The surface covered by the nanobody (VHH) on its target, the bacterial chromosome segregation protein ParM, spanned helical segments, part of a strand and an adjoining loop. All structures and outcomes described here were predicted by computation, and none was measured.

The target sequence, possibly a single domain of the protein, was: MRLSGVQKDVLFVLYGLAERQLAGPFPAMQLFSILNKGRLQPVADTNFRRSCHTLNRHGLLSKYRDNQSLMLAFGLTEAGLEIAREVYHKRLTEME

The starting nanobody was: QVQLVESGGGLVQAGGSLRLSCAASGSNSRILVMGWYRQAPGKQRDFLAVIEDILFPDYADSVKGRFTISRDNAKNTAYLQMNSLKVEDTAVYYCAAASGDNPEEPYWGQGTQVTVSS

Structure prediction before any mutation:
């Protein structure tokens, strides 16, 4: 499966949270804020949203909607966790 | 300050179709998300469909394949095409809209009645 850079960023963030015992789901706005923290060139909201929906369509993220608001949240699926682990560790190796 | 005005509700026979419209007006905030909910007598409000921009529709399982949400961003208007209507679809239908800044506090319309007779 071929992943875009922004899709990998989403998986990296979610795996990092899971490593800290913070398993989802997380509100999309919270993930967006975390993903853009400290970035010189922030990811646009539309690119972030497209990436999350694509990952959900591929079965790597689960999607959660509230009945009382338009809040949207995402979490890693079992398949998503496996892929996110690979992305996470590959990035840590490349940073060295 | 966003105002939502629903239209297109009414009485229809089972198997028929209706198209609901929700026009958003007012305010300087960008409306990123629009959706439809319904509430039947004695029941909780149920999610039906949502669309982010014009590209990302999503549906409740109960209406997938029968209902289609769409949006005209130039008019700030969302539409709900409802086909193959059943008596169980009888409810007040509500439009909701939110900016990207505050999706947890949506604006709500006043609702439009849809009644499906057998």
């Amino acid at each position: 499966m071929r992943l875009s850079g922004v899709q990998k960023d989403v998986l990296f963030v979610l795996y990092g949270l899971a490593e800290r015992q913070l398993a989802g789901p997380f509100p999309a706005m919270q993930l967006f804020s975390i993903l853009n923290k400290g970035r010189l060139q922030p990811v646009a909201d539309t690119n972030f949203r497209r990436s999350c929906h694509t990952l959900n369509r591929h079965g790597l993220l689960s999607k959660y909607r509230d009945n009382q608001s338009l809040m949207l949240a995402f979490g890693l699926t079992e398949a998503g966790l496996e892929i996110a682990r690979e992305v996470y560790h590959k990035r840590l190796t490349e940073m060295e | 300050q966003v105002q939502l005005v629903e239209s297109g509700g009414g009485l229809v026979q089972a198997g028929g179709s209706l198209r609901l419209s929700c026009a958003a007006s007012g305010s300087n905030s960008r409306i990123l998300v629009m959706g439809w909910y319904r509430q039947a007598p004695g029941k909780q409000r149920d999610f039906l469909a949502v669309i982010e921009d014009i590209l990302f529709p999503d549906y409740a399982d109960s209406v997938k394949g029968r209902f289609t949400i769409s949006r005209d961003n130039a008019k700030n208007t969302a539409y709900l095409q409802m086909n193959s209507l059943k008596v169980e679809d009888t409810a007040v239908y509500y439009c909701a809209a939110a900016s990207g800044d505050n999706p947890e506090e949506p604006y709500w319309g006043q609702g439009t009645q849809v009644t499906v007779s057998s």

Residues were numbered sequentially along each chain, not by an antibody scheme. Each variant carried mutations in the binder and was compared with the incumbent, the best design up to that point.

V33A shortened a CDR1 side chain whose contacts were unknown, because the starting design could not be placed reliably on the target. The variant ranked about level with the start and was not kept. Its placement remained just as uncertain.

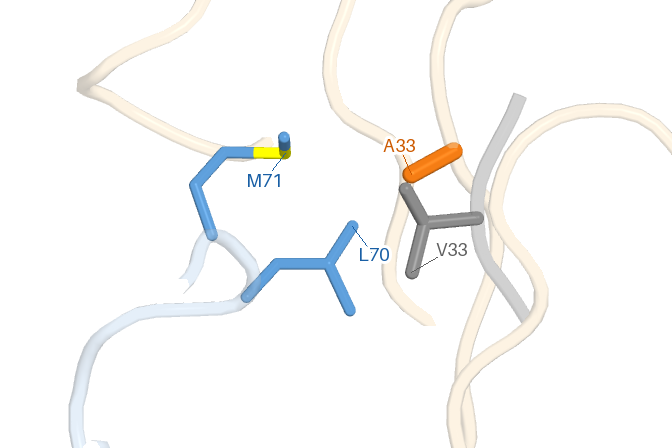
V33A is shown near target Leu70 and Met71, with the old side chain in gray, the new one in orange and target residues in blue. Only one of the repeated predictions is pictured each time, with dashes for its possible hydrogen bonds; the text follows the consensus of the predictions, so the two can differ.

F56Y/A98L added a hydroxyl in CDR2 and a larger aliphatic side chain in CDR3, again at positions without assignable contacts. This variant ranked higher and became the incumbent. It adopted a well-defined pose, with binder Tyr56 against target His53 and binder Leu98 against target Leu70. The added nonpolar contact may have helped anchor the binder, although neither mutation was tested alone.

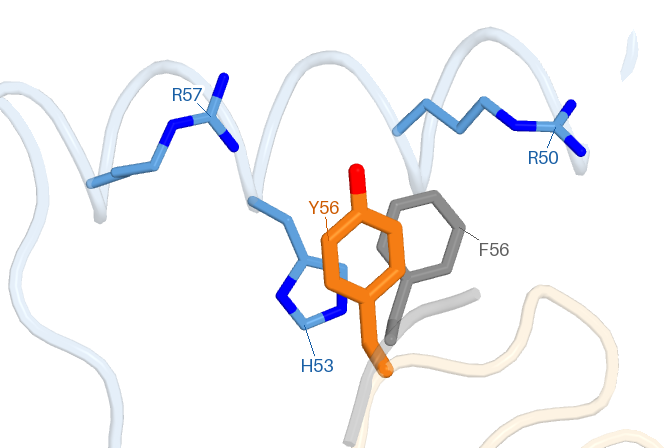
F56Y is shown with target Arg50, His53 and Arg57.

E52D/I54F/Y56N altered CDR2. Binder Glu52 had formed salt bridges with target Arg49 and Arg65 and hydrogen-bonded to target His53, which binder Tyr56 also touched. Binder Ile54 had rested on target Thr46, Arg49 and Arg50. The variant ranked lower, and its pose became uncertain. A shorter acid, a bulkier hydrophobe and the loss of the tyrosine ring could each have disturbed the fit to the helix.

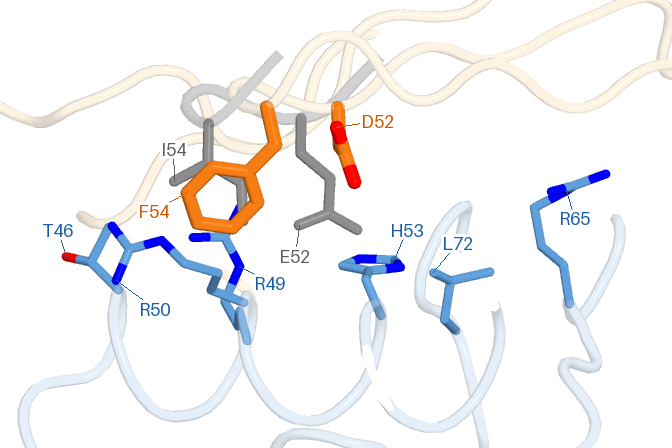
I54F and E52D are shown with target Thr46, Arg49, Arg50, His53, Arg65 and Leu72.

D58L/P103R replaced an aspartate paired with target Lys63 and a CDR3 proline lying against target Met29. The result was expected to be a much weaker binder, and it had no reliable pose. Removing an acid and adding a base probably both worked against a surface rich in arginine and lysine.

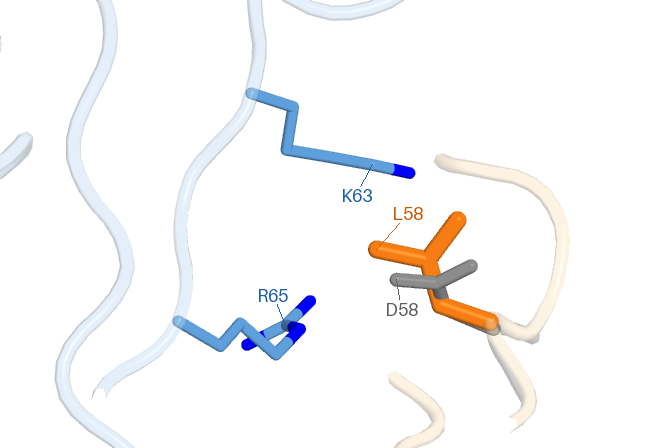
D58L is shown with target Lys63 and Arg65, the variant superimposed on the incumbent's pose.

I54V trimmed a carbon from the isoleucine touching target Thr46, Arg49 and Arg50. The ranking was essentially unchanged, and the incumbent stayed. Valine still reached target Thr46 and Arg50 but not Arg49. Binder Tyr37 also lost a hydrogen bond to the backbone of target Asp66, and binder Pro106 lost contact with target Ser69. A smaller branched hydrophobe was evidently adequate here.

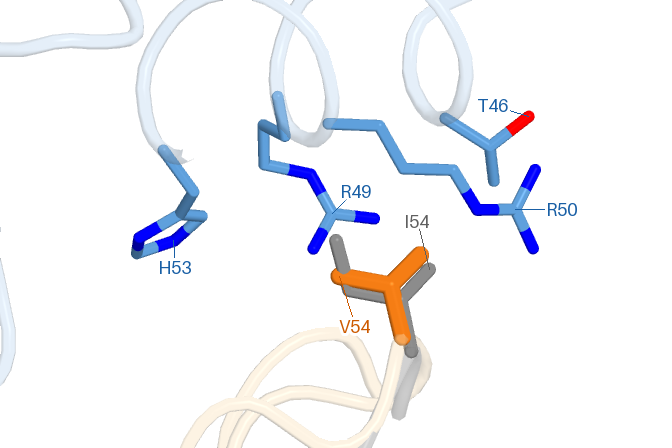
I54V is shown with target Thr46, Arg49, Arg50 and His53.

E52L/E104L exchanged two glutamates for leucine. Binder Glu52 had engaged target Arg49, Arg65 and His53, whereas binder Glu104 only grazed target Met71. This variant ranked far lower and could not be positioned with confidence. Leucine can form neither salt bridges nor side-chain hydrogen bonds, making position 52 the likelier cause, though the loss of negative charge at 104 may have contributed.

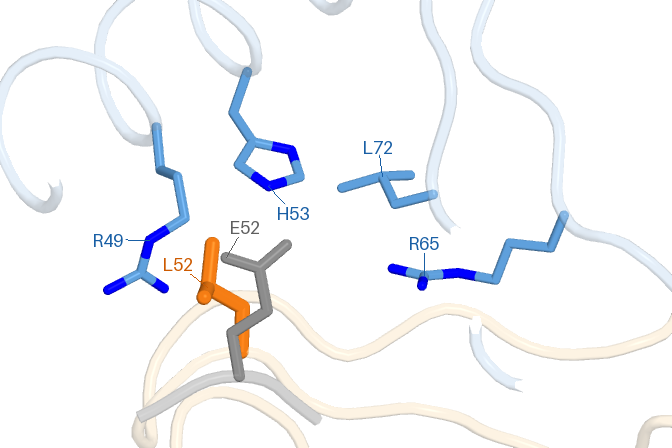
E52L is shown with target Arg49, His53, Arg65 and Leu72, the variant overlaid on the incumbent's pose.

P57A replaced a CDR2 proline that made no persistent contact with the target. The variant was expected to be a stronger binder and was carried forward. Ala57 made no lasting contact either, and the same interactions of binder Tyr37 and Pro106 disappeared as with I54V. The contacts therefore did not explain the gain. A less constrained backbone may have let the neighboring binder residues Tyr56 and Asp58 settle more comfortably.

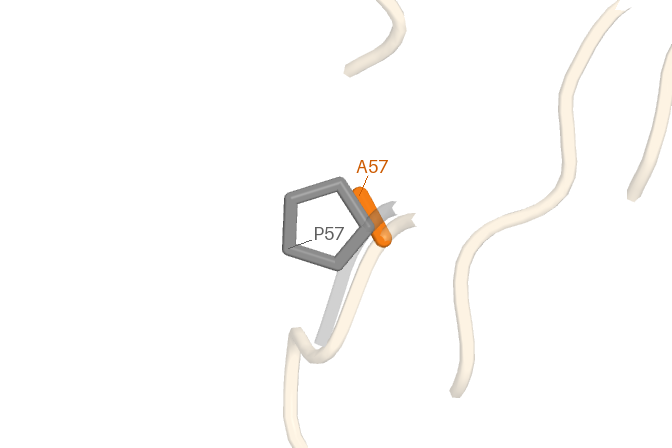
P57A is shown, with no target residue near enough to be drawn.

In L32E/I54P, the CDR1 leucine had lightly touched target Asp45 and Arg49, and the isoleucine had covered target Thr46, Arg49 and Arg50. The pair ranked below the incumbent. Binder Glu32 sat near the like-charged target Asp45, and binder Pro54 retained only target Thr46 and Arg50. Binder Asp53 lost its salt bridge to target Arg49. Repulsion and a distorted CDR2 plausibly outweighed new contacts between binder Tyr37 and target Gln68 and Ser69.

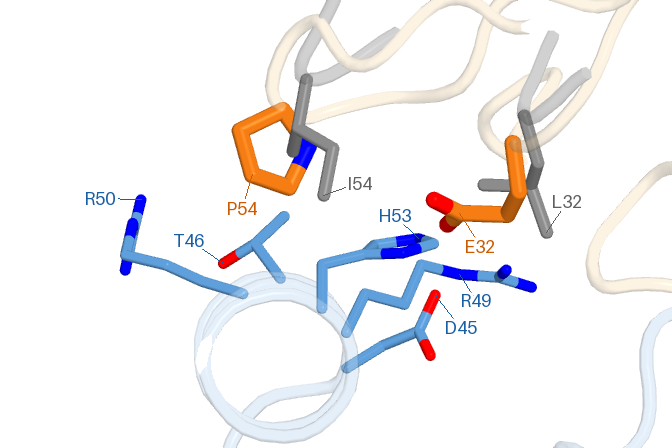
I54P and L32E are shown with target Asp45, Thr46, Arg49, Arg50 and His53.

L32N/D58Y changed the same peripheral leucine together with the aspartate that paired with target Lys63. A much weaker binder was predicted, with no dependable pose. As with D58L/P103R, removal of the acid at 58 accompanied a large drop, suggesting that this charge mattered, although a second mutation was present each time.

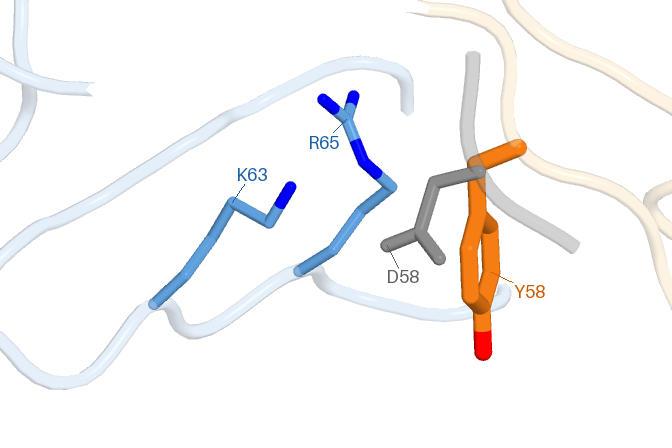
D58Y is shown with target Lys63 and Arg65.

L32I/P106Q swapped that leucine for its isomer and replaced a CDR3 proline that only brushed target Leu70. It ranked higher and took over as the incumbent. Binder Ile32 kept the same light contacts, while binder Gln106 hydrogen-bonded to the backbone of target Gln68 and Leu70 and lay against target Ser69 and Leu70. Binder Tyr37 gained contact with target Gln68, and binder Tyr56 gained a hydrogen bond to target Lys63. Glutamine was the more likely contributor, since its amide can satisfy exposed backbone groups in a loop.

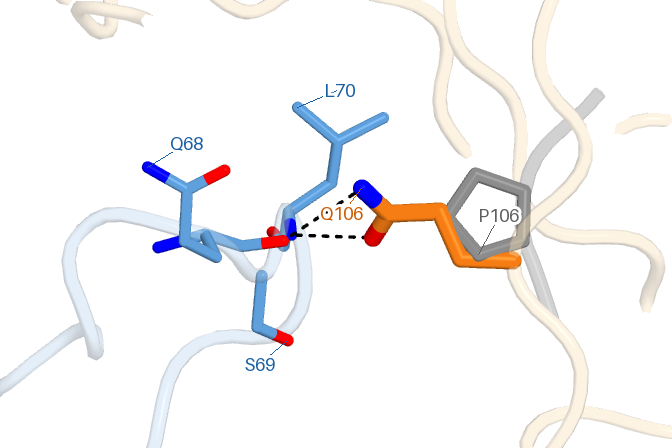
P106Q is shown with target Gln68, Ser69 and Leu70.

V33A/A97L/P103A involved a valine resting on target Leu70, an alanine marginally touching it and the proline against target Met29. No clear change in rank followed, so the mutations were not retained. Each new residue kept its predecessor's contact, and the backbone of binder Arg45 gained a hydrogen bond to target Asn67. These positions appeared to tolerate some change in nonpolar side-chain size.

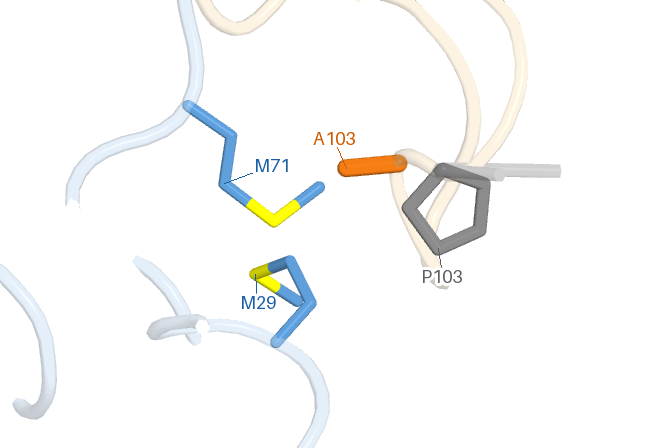
P103A is shown with target Met29 and Met71.

I32F/I54N replaced the isoleucine at the fringe of target Asp45 and Arg49 and the one lying on target Thr46, Arg49 and Arg50. The variant was expected to be a weaker binder. Binder Phe32 made fuller contact, with target Met29 and Arg49, but binder Asn54 only skimmed the arginines. A polar amide was probably a poor match for the threonine methyl group and the aliphatic stems of the arginines.

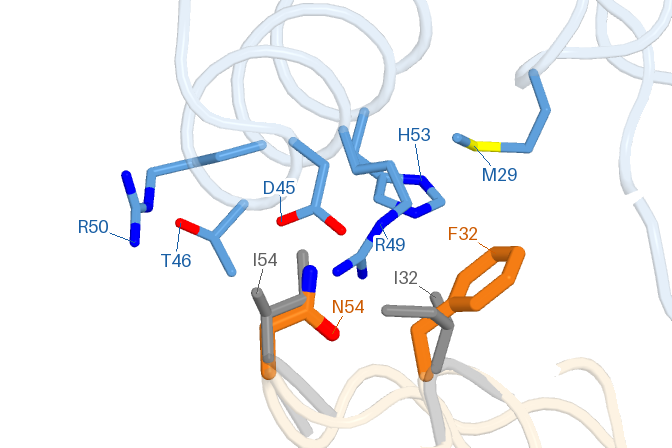
I54N and I32F are shown with target Met29, Asp45, Thr46, Arg49, Arg50 and His53.

N28D/V33A/D58E altered a CDR1 asparagine with no stable contact, the valine on target Leu70 and the aspartate paired with target Lys63. This combination ranked above the incumbent and replaced it. The longer binder Glu58 formed its salt bridge with target Arg65 instead, binder Ala33 still met target Leu70, and binder Asp28 stayed out of contact. Because V33A had made little difference before, the new pairing or the extra negative charge seemed the likelier source, but neither was isolated.

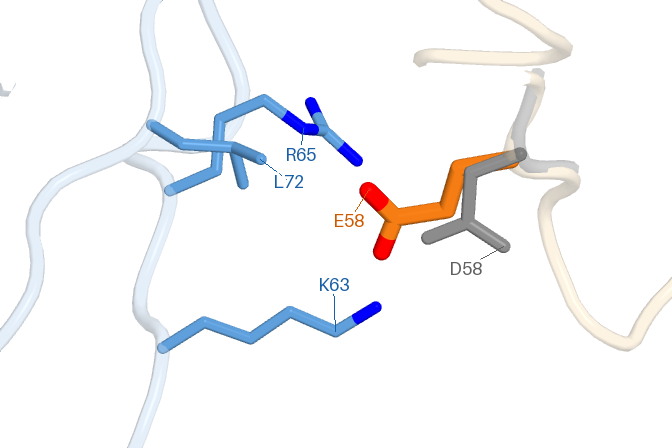
D58E is shown with target Lys63, Arg65 and Leu72.

I54H/A96V changed the isoleucine on the target helix and a CDR3 alanine touching target Leu70. The variant ranked lower. Binder Val96 kept that contact, but binder His54 reached only target Thr46. Binder Asp53 lost its salt bridge to target Arg49, and binder Ile32 left target Met29. Binder Glu104 picked up both of those target residues and Met71, and binder Arg30 no longer lay near target Arg49. These shifts apparently did not offset the poorer fit of CDR2.

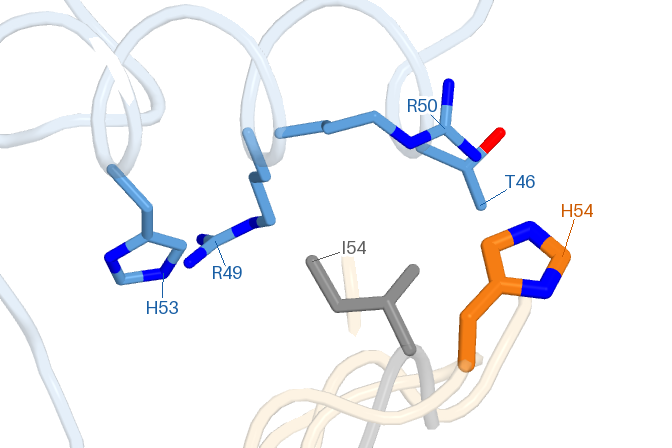
I54H is shown with target Thr46, Arg49, Arg50 and His53.

D28I/I54P/S99I combined mutations at two non-contacting positions with another replacement of the isoleucine on target Thr46, Arg49 and Arg50. Predicted binding was weaker. None of the new residues touched the target consistently, and target Arg49 lost both its contact with binder Ile32 and its salt bridge with binder Asp53. That bridge had also broken in the earlier Pro54 variant, suggesting that proline reshaped CDR2.

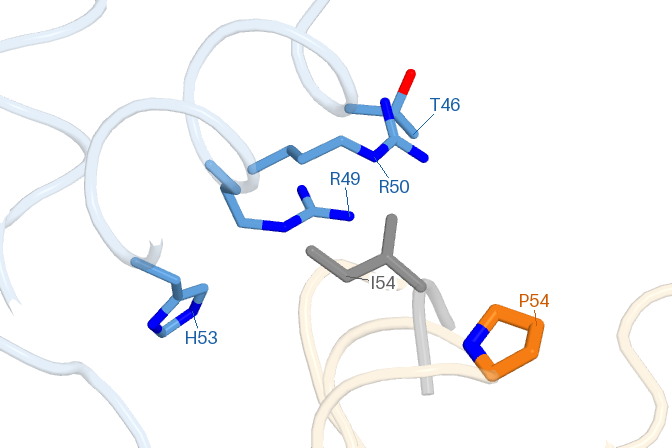
I54P is shown with target Thr46, Arg49, Arg50 and His53.

V50Y/I54K enlarged a CDR2 valine that lay against target Leu70 and put a charge in place of the helix-facing isoleucine. It ranked below the incumbent. Binder Tyr50 spread across target Arg65, Leu70 and Leu72, and binder Glu52 gained packing against target Arg49. However, binder Lys54 made no steady contact, and the salt bridge from binder Asp53 to target Arg49 was lost. The target's Arg49 and Arg50 probably repelled the lysine, masking any benefit from the tyrosine.

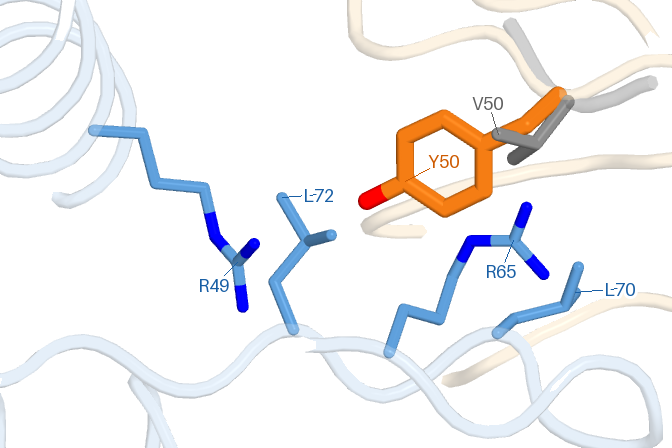
V50Y is shown with target Arg49, Arg65, Leu70 and Leu72.

Y56W/L98I replaced a tyrosine that touched target His53 and Leu72 and hydrogen-bonded to target Lys63, along with a leucine on target Leu70 and Met71. This variant ranked far lower. Binder Ile98 preserved its contacts, whereas binder Trp56 lay against target Arg50 and His53, without the hydrogen bond. Binder Glu52 gained target Leu72, but binder Ile54 lost target Thr46 and Arg49, and binder Asp53 lost its salt bridge. The larger ring seemed to displace CDR2 from the helix.

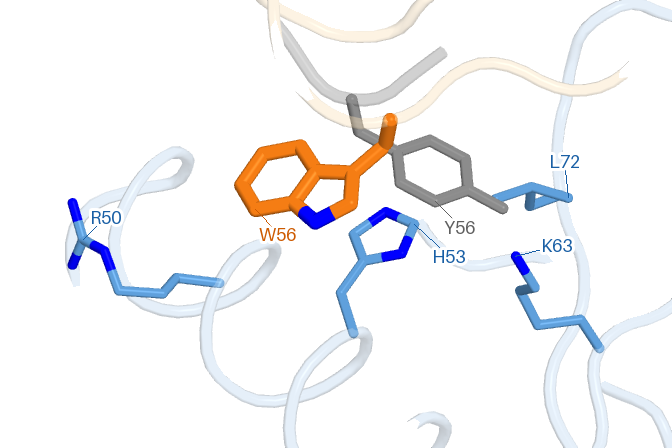
Y56W is shown with target Arg50, His53, Lys63 and Leu72.

G100A added a methyl group to a CDR3 glycine in slight contact with target Met29. Expected binding was about the same, and the incumbent was retained. Binder Ala100 grazed target Asp45 instead, consistent with a peripheral position that contributed little.

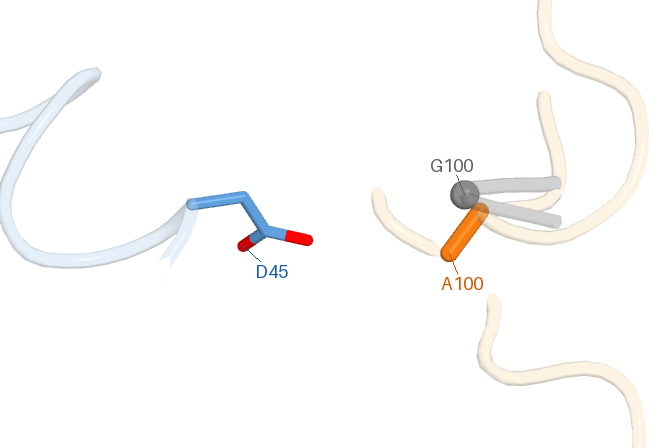
G100A is shown with target Asp45.

R30P/A96P replaced a CDR1 arginine, which paired with target Asp45 but also lay near the like-charged target Arg49, and the alanine on target Leu70. The variant was expected to be a weaker binder. Binder Pro96 still touched target Leu70, but binder Pro30 made no persistent contact, and binder Ile32 lost target Arg49. Losing the salt bridge may have cost more than relieving the repulsion gained, and either proline could have strained the backbone.

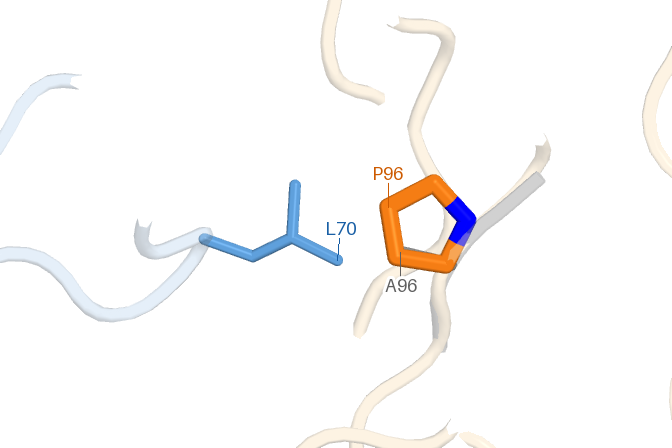
A96P is shown with target Leu70.

The best design overall carried N28D/L32I/V33A/F56Y/P57A/D58E/A98L/P106Q. It ranked far higher than the start and had a confidently predicted interface.

Its sequence was: QVQLVESGGGLVQAGGSLRLSCAASGSDSRIIAMGWYRQAPGKQRDFLAVIEDILYAEYADSVKGRFTISRDNAKNTAYLQMNSLKVEDTAVYYCAALSGDNPEEQYWGQGTQVTVSS

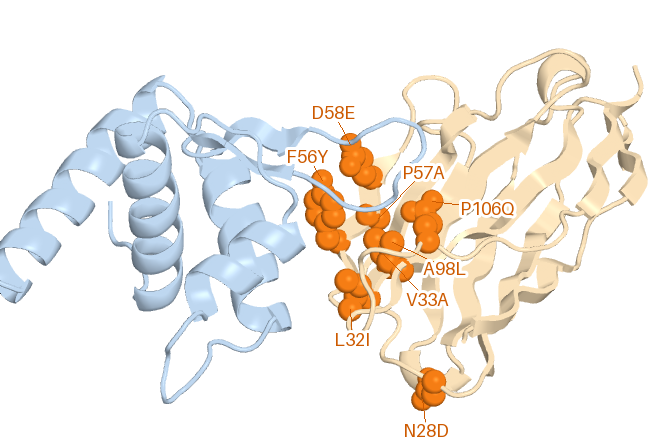
The final complex is shown with the target in pale blue, the binder in pale orange and the side chains that differ from the start as orange spheres.

Overall, the predictions favored an acidic CDR2 facing the target's basic residues, with binder Glu52 and Asp53 paired to target Arg49 and binder Glu58 to target Arg65. They favored a branched aliphatic residue, isoleucine or valine, at binder position 54 on the helix, and tyrosine at 56 to reach target His53, Lys63 and Leu72. On the target loop, Leu70 was best surrounded by nonpolar side chains, including binder Ala33, Val50, Ala96 and Leu98, while binder Gln106 and framework Tyr37 hydrogen-bonded to the loop backbone. At the edge, binder Arg30 paired with target Asp45, and binder Ile32 and Pro103 covered target Met29.

The predictions disfavored removing the acids at binder positions 52 and 58, and placing polar, basic, aromatic or proline residues at 54. They also disfavored tryptophan or asparagine at 56, polar or acidic residues at 32, and changes that broke the bridge from binder Asp53 to target Arg49. These cautions came from variants with several mutations, so each remained an inference.